Antibody Fv design against a Rhodospirillales response regulator

Target, a response regulator from Rhodospirillales: MIDAPVKRVLVIDDDQGFRDFARDAALSQGWAVETAANGQGGCTAFTRFKPDVVVLDIVMPEMDGFEVLRWFAQSGAVAKFIVLTGYNPDYANAAEKLGGAMGLNQVQMLTKPVRLATLVAAIAG

Starting Fv, numbered sequentially along each chain: VH: EVQLQQSGAELARPGASVKLSCKASGYSFTRYDMQWVKQRPGQGLEWIGAIDPNTGVARYIQNFKGKATLTADKSSSTAYMQLSSLASEDSAVYYCARYAYTRGSTGMAYWGQGTSVTVSS VL: DIVMTQSPASLSMAIGEKVTIRCITSTDIEDFFNWYQQKPGEPPKLLISEATNRAPGVPSRFSSSGYGTDFVFTIENMLSEDVADYYCLQDYSLTETFGGGTKLEIK

Computed backbone of the complex, before any changes:
């Protein structure tokens, strides 16, 4: 059986501009992409879409990105997580600790603003 | 080519059970949920539930909890729906469907041909 | 369950006219929203997903707009082959729901 799997990328970010940017980046690489603006949509999309890579902005005023990340950890999620942060050592430290608690070496931290090439390389890696 | 081949028409008496099948081909069966949809004659579409074939975990809309049971067999790439305690309102066409996640498209793009179930006394 | 209120239930239009179908949701569903077409004796066909994205092969005379709770489907310049039933669907919840449908006929 020939299976032609397409990498699936889920983007969770309450900023439409970033969701559109990341969607375009993923589509330019031939990847499948789904986006969500909040935790509810993110959890639904993760469950149905079964992404290989999740891009999650953890620092948002309207959304608790740490709570979303914790949900993924508790659900036994098997995916690479790219966690976007602003420059804030406390959030970076908390995200690394949670990633370690998940038992995954597939958590990568990136600082916003992120360049297209950097985001693409992180998703591809 | 993605194909969903459903089992043939069923004729059943009230109170009986039937088990419908949906055989998938042309894709990685465990990478996609299988959706199930009901349509009574001359009526609209009703979403029943979906199953993750990899984990066996199914989810159902409230009206079909206890009525429908979804299962999947990875080795045969076949999803199943059992309908129990059949009544006249269960007479319908039942579809299986799969999401596509192609460039710019996210929805049920692939459908089986439908299975007609008729419940008569 | 998220309630999808689709209107009108039926619609008669002349060829070349603009068709408008509306779907209102009981809660904010972002753009987790689809439109389906169904012709007699056939399974449903996906027309639009993510509220605005046409599926491959769907003509540009079909469009949809909306976000959140209020969604509008449009057929510009109706053709005879557009006679069908149309359904909206939300997939924001893991338990999805269809609208009640719209039967589109030629006047």
């Amino acid at each position: 059986m020939i299976d032609a799997p397409v990498k699936r990328v889920l983007v969770i970010d309450d900023d439409q501009g970033f969701r559109d940017f990341a969607r375009d980046a993923a589509l330019s690489q031939g990847w499948a992409v789904e986006t969500a603006a909040n935790g509810q949509g993110g959890c639904t999309a993760f469950t149905r879409f079964k992404p290989d890579v999740v891009v999650l902005d953890i620092v948002m005023p309207e959304m608790d990105g740490f709570e979303v990340l914790r949900w993924f950890a508790q659900s036994g999620a098997v995916a690479k997580f790219i966690v976007l942060t602003g420059y804030n050592p406390d959030y970076a430290n908390a995200a690394e600790k949670l990633g370690g608690a998940m038992g995954l070496n597939q958590v990568q931290m990136l600082t916003k603003p992120v360049r297209l090439a950097t985001l693409v390389a992180a998703i591809a890696g | 080519e993605v194909q969903l081949q459903q089992s043939g028409a069923e004729l059943a008496r009230p109170g009986a059970s039937v088990k419908l099948s949906c055989k998938a081909s042309g894709y990685s069966f465990t990478r996609y949920d299988m959706q199930w949809v009901k349509q009574r004659p001359g009526q609209g579409l009703e979403w029943i539930g979906a199953i993750d074939p990899n984990t066996g975990v199914a989810r159902y809309i409230q009206n079909f909890k206890g009525k429908a049971t979804l299962t999947a067999d990875k080795s045969s790439s076949t999803a199943y729906m059992q309908l129990s305690s059949l009544a006249s309102e269960d007479s319908a066409v039942y579809y299986c469907a799969r999401y596509a996640y192609t460039r710019g498209s996210t929805g049920m793009a692939y459908w089986g041909q439908g299975t007609s179930v008729t419940v008569s006394s | 369950d998220i309630v999808m209120t689709q209107s009108p239930a039926s619609l008669s239009m002349a060829i070349g006219e603009k068709v408008t179908i509306r779907c209102i949701t009981s809660t904010d569903i972002e753009d987790f929203f689809n439109w389906y077409q169904q012709k007699p004796g056939e399974p449903p066909k996906l027309l639009i997903s993510e509220a605005t994205n046409r599926a491959p092969g769907v003509p540009s005379r079909f469009s949809s707009s909306g976000y959140g709770t209020d969604f509008v489907f449009t057929i510009e310049n109706m053709l005879s082959e557009d006679v069908a039933d149309y359904y909206c669907l939300q997939d924001y919840s893991l338990t999805e729901t269809f609208g009640g449908g719209t039967k589109l006929e030629i006047k």

Every structure and outcome here reflects how a prediction model sees the interface, and none comes from an experiment.

1. The first mutant is heavy-chain T30R + light-chain Y92G + S93A. Tyr92 hydrogen-bonds to target Asn38 and Thr44 and packs against Gln40 and Gly41, while Thr30 and Ser93 only graze the target. Predicted binding is much weaker. Gly92 merely brushes Thr44, and light-chain Asp91 loses its salt bridge to target Arg48, although Ala93 gains a backbone hydrogen bond there. Removing the tyrosine is a likely cause, but it is not tested alone.

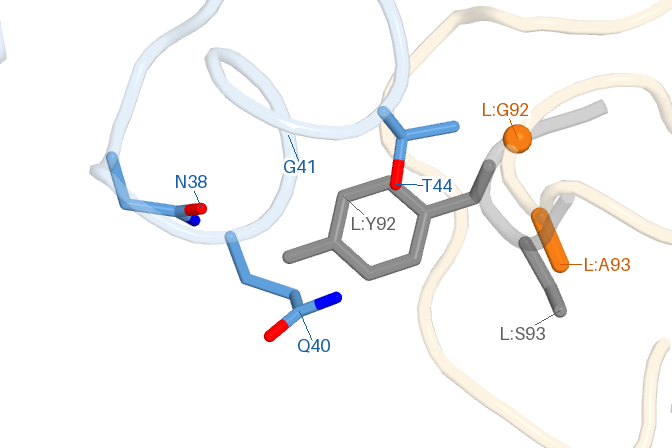
Light-chain Y92G + S93A near target Asn38, Gln40, Gly41 and Thr44, with old side chains gray, new ones orange and target residues blue. These views use one predicted model apiece and draw its polar contacts as dashes; some don't hold up in repeat predictions, and the text doesn't count them.

2. Heavy-chain Y32P replaces a CDR-H1 tyrosine that lies against target Arg8 and hydrogen-bonds to it. This is predicted to diminish binding sharply. The model finds no reliable placement for the complex. Proline cannot make the tyrosine's hydrogen bond, and its rigid backbone may distort the loop.

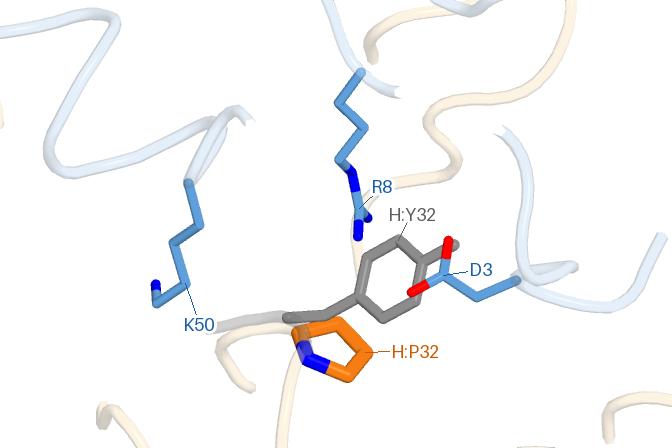
Heavy-chain Y32P with target Asp3, Arg8 and Lys50.

3. Heavy-chain D33G + light-chain D31A + Y92G changes Asp33, which pairs with target Lys50, the otherwise unengaged Asp31, and Tyr92 on the target's Asn38–Thr44 patch. By the score, it is far inferior to the incumbent. No trustworthy pose emerges. Losing a salt bridge and an aromatic contact together probably costs too much.

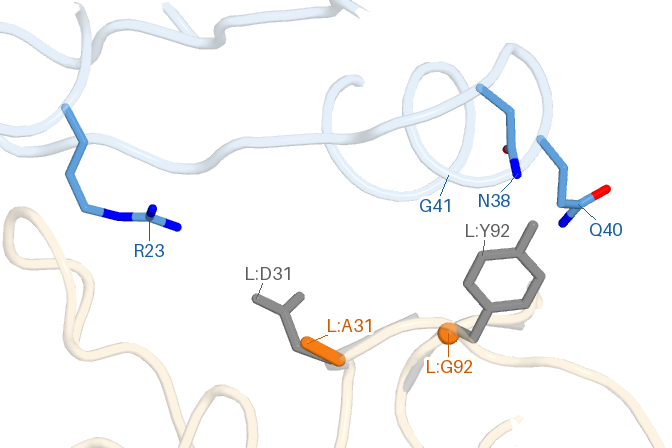
Light-chain Y92G + D31A, overlaid on the earlier design's pose, with target Arg23, Asn38, Gln40 and Gly41.

4. Heavy-chain Y32E puts an acid in place of the ring on target Arg8. Predicted binding is about unchanged. Glu32 forms a salt bridge with Arg8, while heavy-chain Arg31 loses its backbone hydrogen bond to it. The charge pair seems to compensate for what is given up.

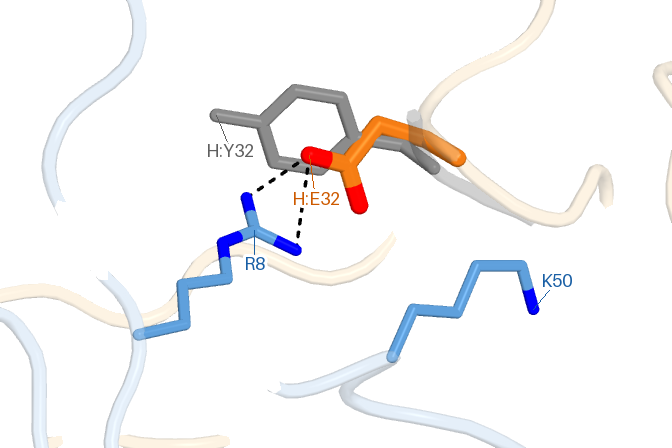
Heavy-chain Y32E beside target Arg8 and Lys50.

5. Next is heavy-chain Y32I + R59Y + light-chain E30L. Tyr32 engages target Arg8, Arg59 skims Thr47 and Arg48, and Glu30 hydrogen-bonds to Asn38 and the Ala37 backbone. The mutant is level with the incumbent by the score. Ile32 makes only faint contact, Leu30 keeps just the packing on target Ala37, and light-chain Asp91 loses its Arg48 salt bridge. New contacts may offset this: Tyr59 rests on target Thr47, and the light-chain Ser93 backbone bonds to Arg48.

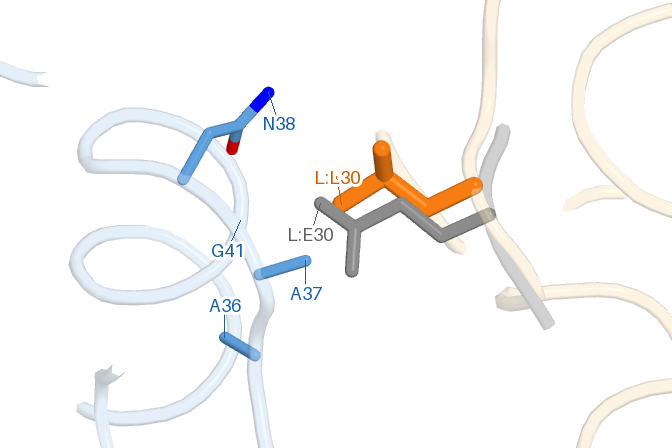
Light-chain E30L with target Ala36, Ala37, Asn38 and Gly41.

6. Heavy-chain T106S trims a methyl group from a CDR-H3 residue that packs against target Glu34. The replacement is predicted to boost binding, and this becomes the incumbent. Ser106 hydrogen-bonds to Glu34, probably because the smaller side chain can aim its hydroxyl at the carboxylate more easily.

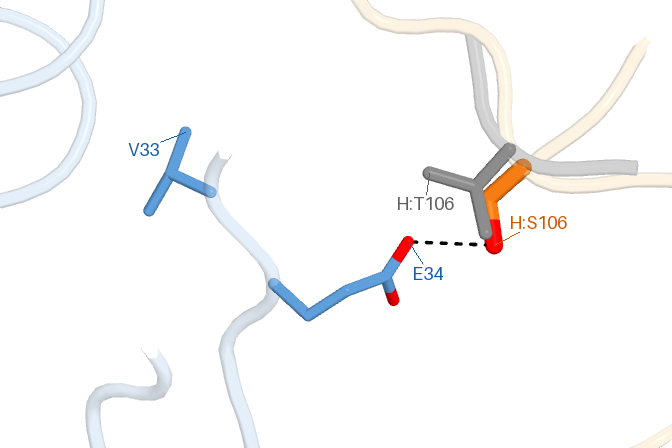
Heavy-chain T106S next to target Val33 and Glu34.

7. Heavy-chain Y32L changes the tyrosine that, in the incumbent, packs on target Arg8 and hydrogen-bonds to both Arg8 and Asp3. Predicted binding is far weaker. Leu32 holds no lasting contact. The lost interactions plausibly matter, though the contacts do not explain why isoleucine is tolerated in mutant 5, where other replacements accompany it.

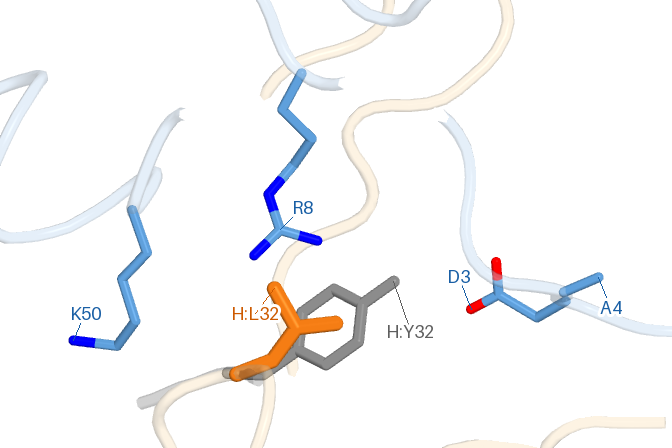
Heavy-chain Y32L with target Asp3, Ala4, Arg8 and Lys50.

8. Heavy-chain S105T adds a methyl group to a CDR-H3 serine in glancing contact with target Glu34. This mutant is superior by the score and is carried forward. Thr105 has no persistent target contact, and heavy-chain Tyr101 stops packing on target Arg48, so the contacts do not account for the gain. The branched side chain might steady the loop.

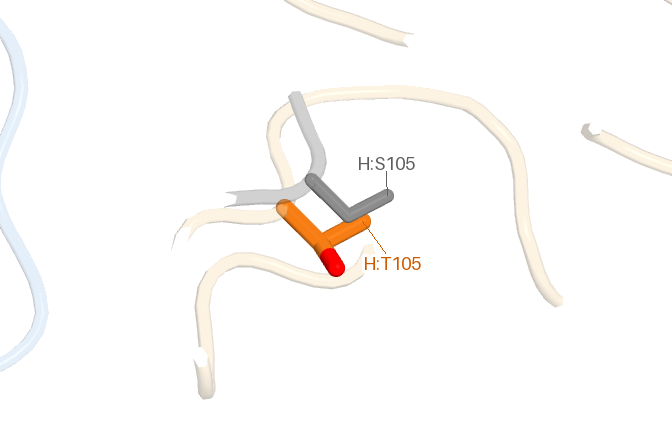
Heavy-chain S105T, with no target residue near enough to draw.

9. In heavy-chain G26T + R103K + light-chain E30T, Gly26 starts out brushing target Ile2 and Asp3, Arg103 has by now no stable contact, and Glu30 bonds to Ala37 and Asn38. Predicted binding is stronger, and all three replacements join the incumbent. Thr26 sits clear of the target, Lys103 grazes Leu27, and Thr30 packs on Ala37 without the old hydrogen bonds. Those bonds look dispensable, but nothing in the new contacts explains the improvement.

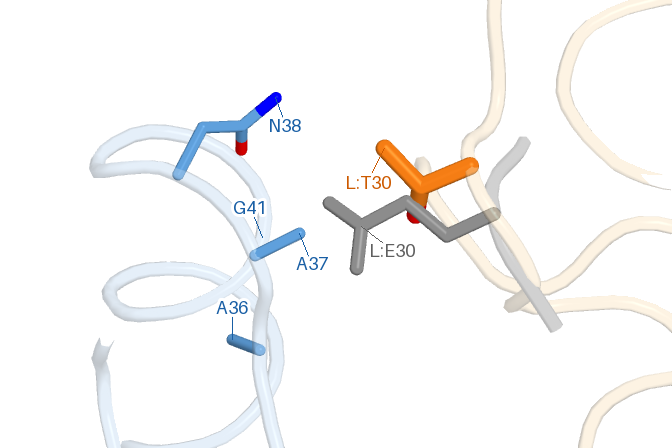
Light-chain E30T with target Ala36, Ala37, Asn38 and Gly41.

10. Heavy-chain Y27R + Y32S + K103G alters the tyrosine on target Arg8 and residues lightly touching Asp3 (Tyr27) and Leu27 (Lys103). The score hardly moves. Ser32 keeps a hydrogen bond to Arg8, and heavy-chain Tyr101 now packs against that arginine. Target Asp3 gains hydrogen bonds from heavy-chain Thr26 and the Arg27 backbone but loses a salt bridge with heavy-chain Arg98. These exchanges may simply cancel.

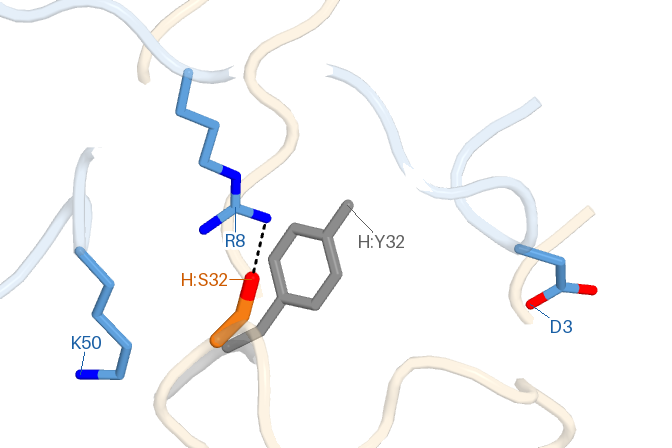
Heavy-chain Y32S with target Asp3, Arg8 and Lys50.

11. Heavy-chain T26V swaps a hydroxyl for a methyl at a CDR-H1 position with no regular target contact. Predicted binding stays much the same. Val26 is equally unengaged, so the hydroxyl appears unimportant.

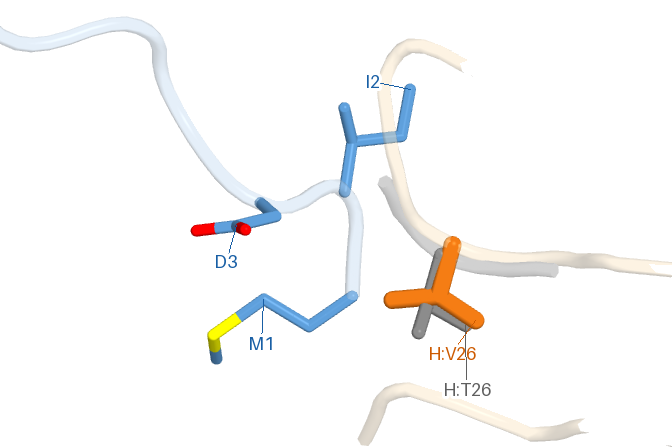
Heavy-chain T26V near target Met1, Ile2 and Asp3.

12. Heavy-chain Y32H + light-chain F32W + S93T replaces the tyrosine on target Arg8, a phenylalanine nestled against Ala36, Gly41 and Ala45, and a serine skimming Thr44 and Arg48. The combination is predicted to diminish binding greatly. His32 still hydrogen-bonds to Arg8 but no longer packs on it, and Thr93 changes little. Trp32 leaves Ala36 and reaches Arg48 and the Thr35 backbone, while heavy-chain Tyr101 loses its bond to the Arg48 backbone. The larger ring may crowd this site, though its effect is not isolated.

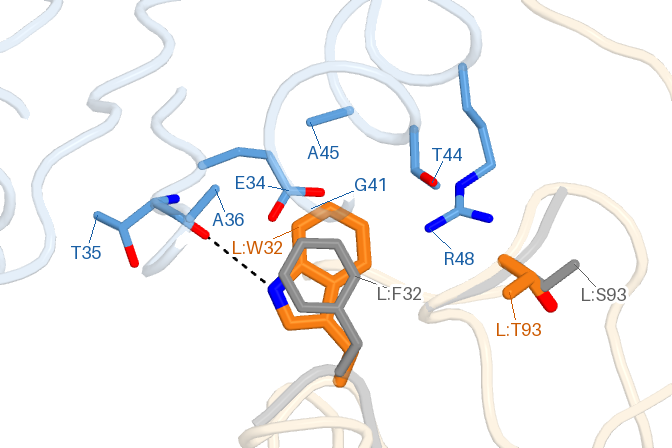
Light-chain F32W + S93T with target Thr35, Ala36, Gly41, Thr44, Ala45 and Arg48.

13. Then comes heavy-chain Y32F + Y101R + G104D. Tyr32 engages target Arg8, Tyr101 packs on Phe49 and bonds to the Arg48 backbone, and Gly104 brushes Arg23 and Leu27. The result is inferior by the score. Phe32 keeps the packing without the hydrogen bond, and Asp104 finds no partner. Arg101 gives up the tyrosine's contacts and sits near target Arg8, so charge repulsion may contribute.

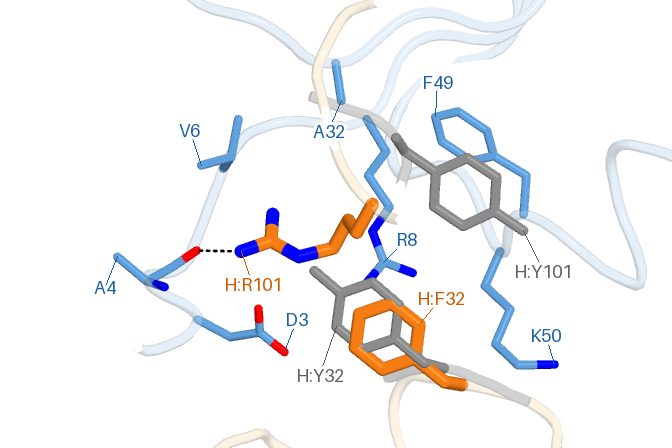
Heavy-chain Y101R + Y32F with target Arg8, Phe49 and Lys50.

14. Heavy-chain G104L adds bulk where the glycine only skirts target Arg23 and Leu27. Predicted binding is essentially unaffected. Leu104 just grazes Arg23, suggesting there is room here but little for it to grip.

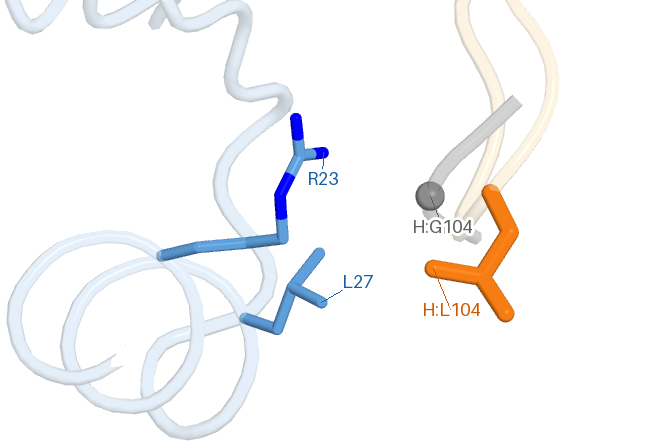
Heavy-chain G104L near target Arg23 and Leu27.

15. Heavy-chain T26G restores the original glycine in place of a threonine that stands off the target. The score is comparable, and the incumbent stays. Gly26 again brushes target Ile2 and Asp3. This suggests that mutant 9 owes its gain to heavy-chain R103K, light-chain E30T or both.

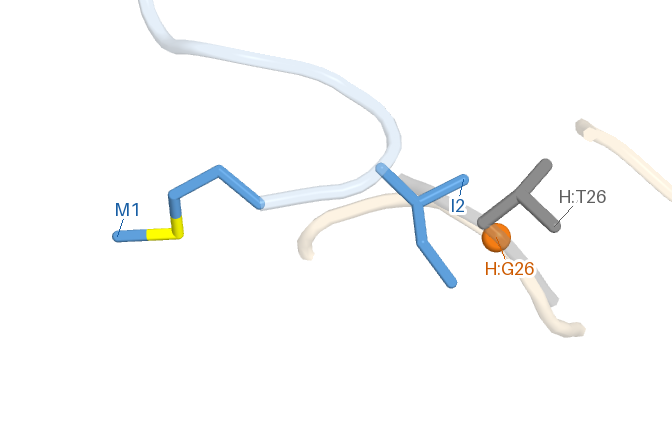
Heavy-chain T26G near target Met1 and Ile2.

The best design overall is mutant 9, carrying heavy-chain G26T + R103K + S105T + T106S + light-chain E30T. Its interface is modelled with confidence, and its predicted binding is much stronger than that of the starting Fv.

Final sequence: VH: EVQLQQSGAELARPGASVKLSCKASTYSFTRYDMQWVKQRPGQGLEWIGAIDPNTGVARYIQNFKGKATLTADKSSSTAYMQLSSLASEDSAVYYCARYAYTKGTSGMAYWGQGTSVTVSS VL: DIVMTQSPASLSMAIGEKVTIRCITSTDITDFFNWYQQKPGEPPKLLISEATNRAPGVPSRFSSSGYGTDFVFTIENMLSEDVADYYCLQDYSLTETFGGGTKLEIK

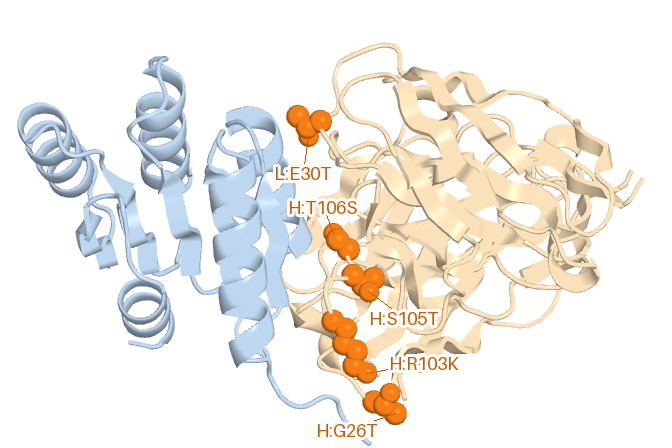
The whole final complex, target pale blue and binder pale orange, with side chains that differ from the start as orange spheres.

So what does this target want? The predictions favor acids facing its basic residues: heavy-chain Asp33 and Asp52 at Lys50, light-chain Asp91 and Glu96 at Arg48, and light-chain Glu50 at Arg23. Heavy-chain Arg31 and Arg98 likewise pair with target Asp52 and Asp3. Aromatics supply much of the packing, with light-chain Phe32 and Tyr92 around target Gly41 and heavy-chain Tyr99 and Tyr101 at Arg48 and Phe49. Most of these are retained contacts that were never tested singly.

Against target Arg8, the predictions favor tyrosine or glutamate at heavy-chain 32. The isolated gains come from CDR-H3: a small hydroxyl, Ser106, facing target Glu34, and Thr105 beside it. Heavy-chain 26 and 104 appear tolerant. Avoid proline or leucine at heavy-chain 32. On the less certain evidence of combined replacements, also avoid glycine at light-chain 92 or heavy-chain 33, tryptophan at light-chain 32, and arginine at heavy-chain 101.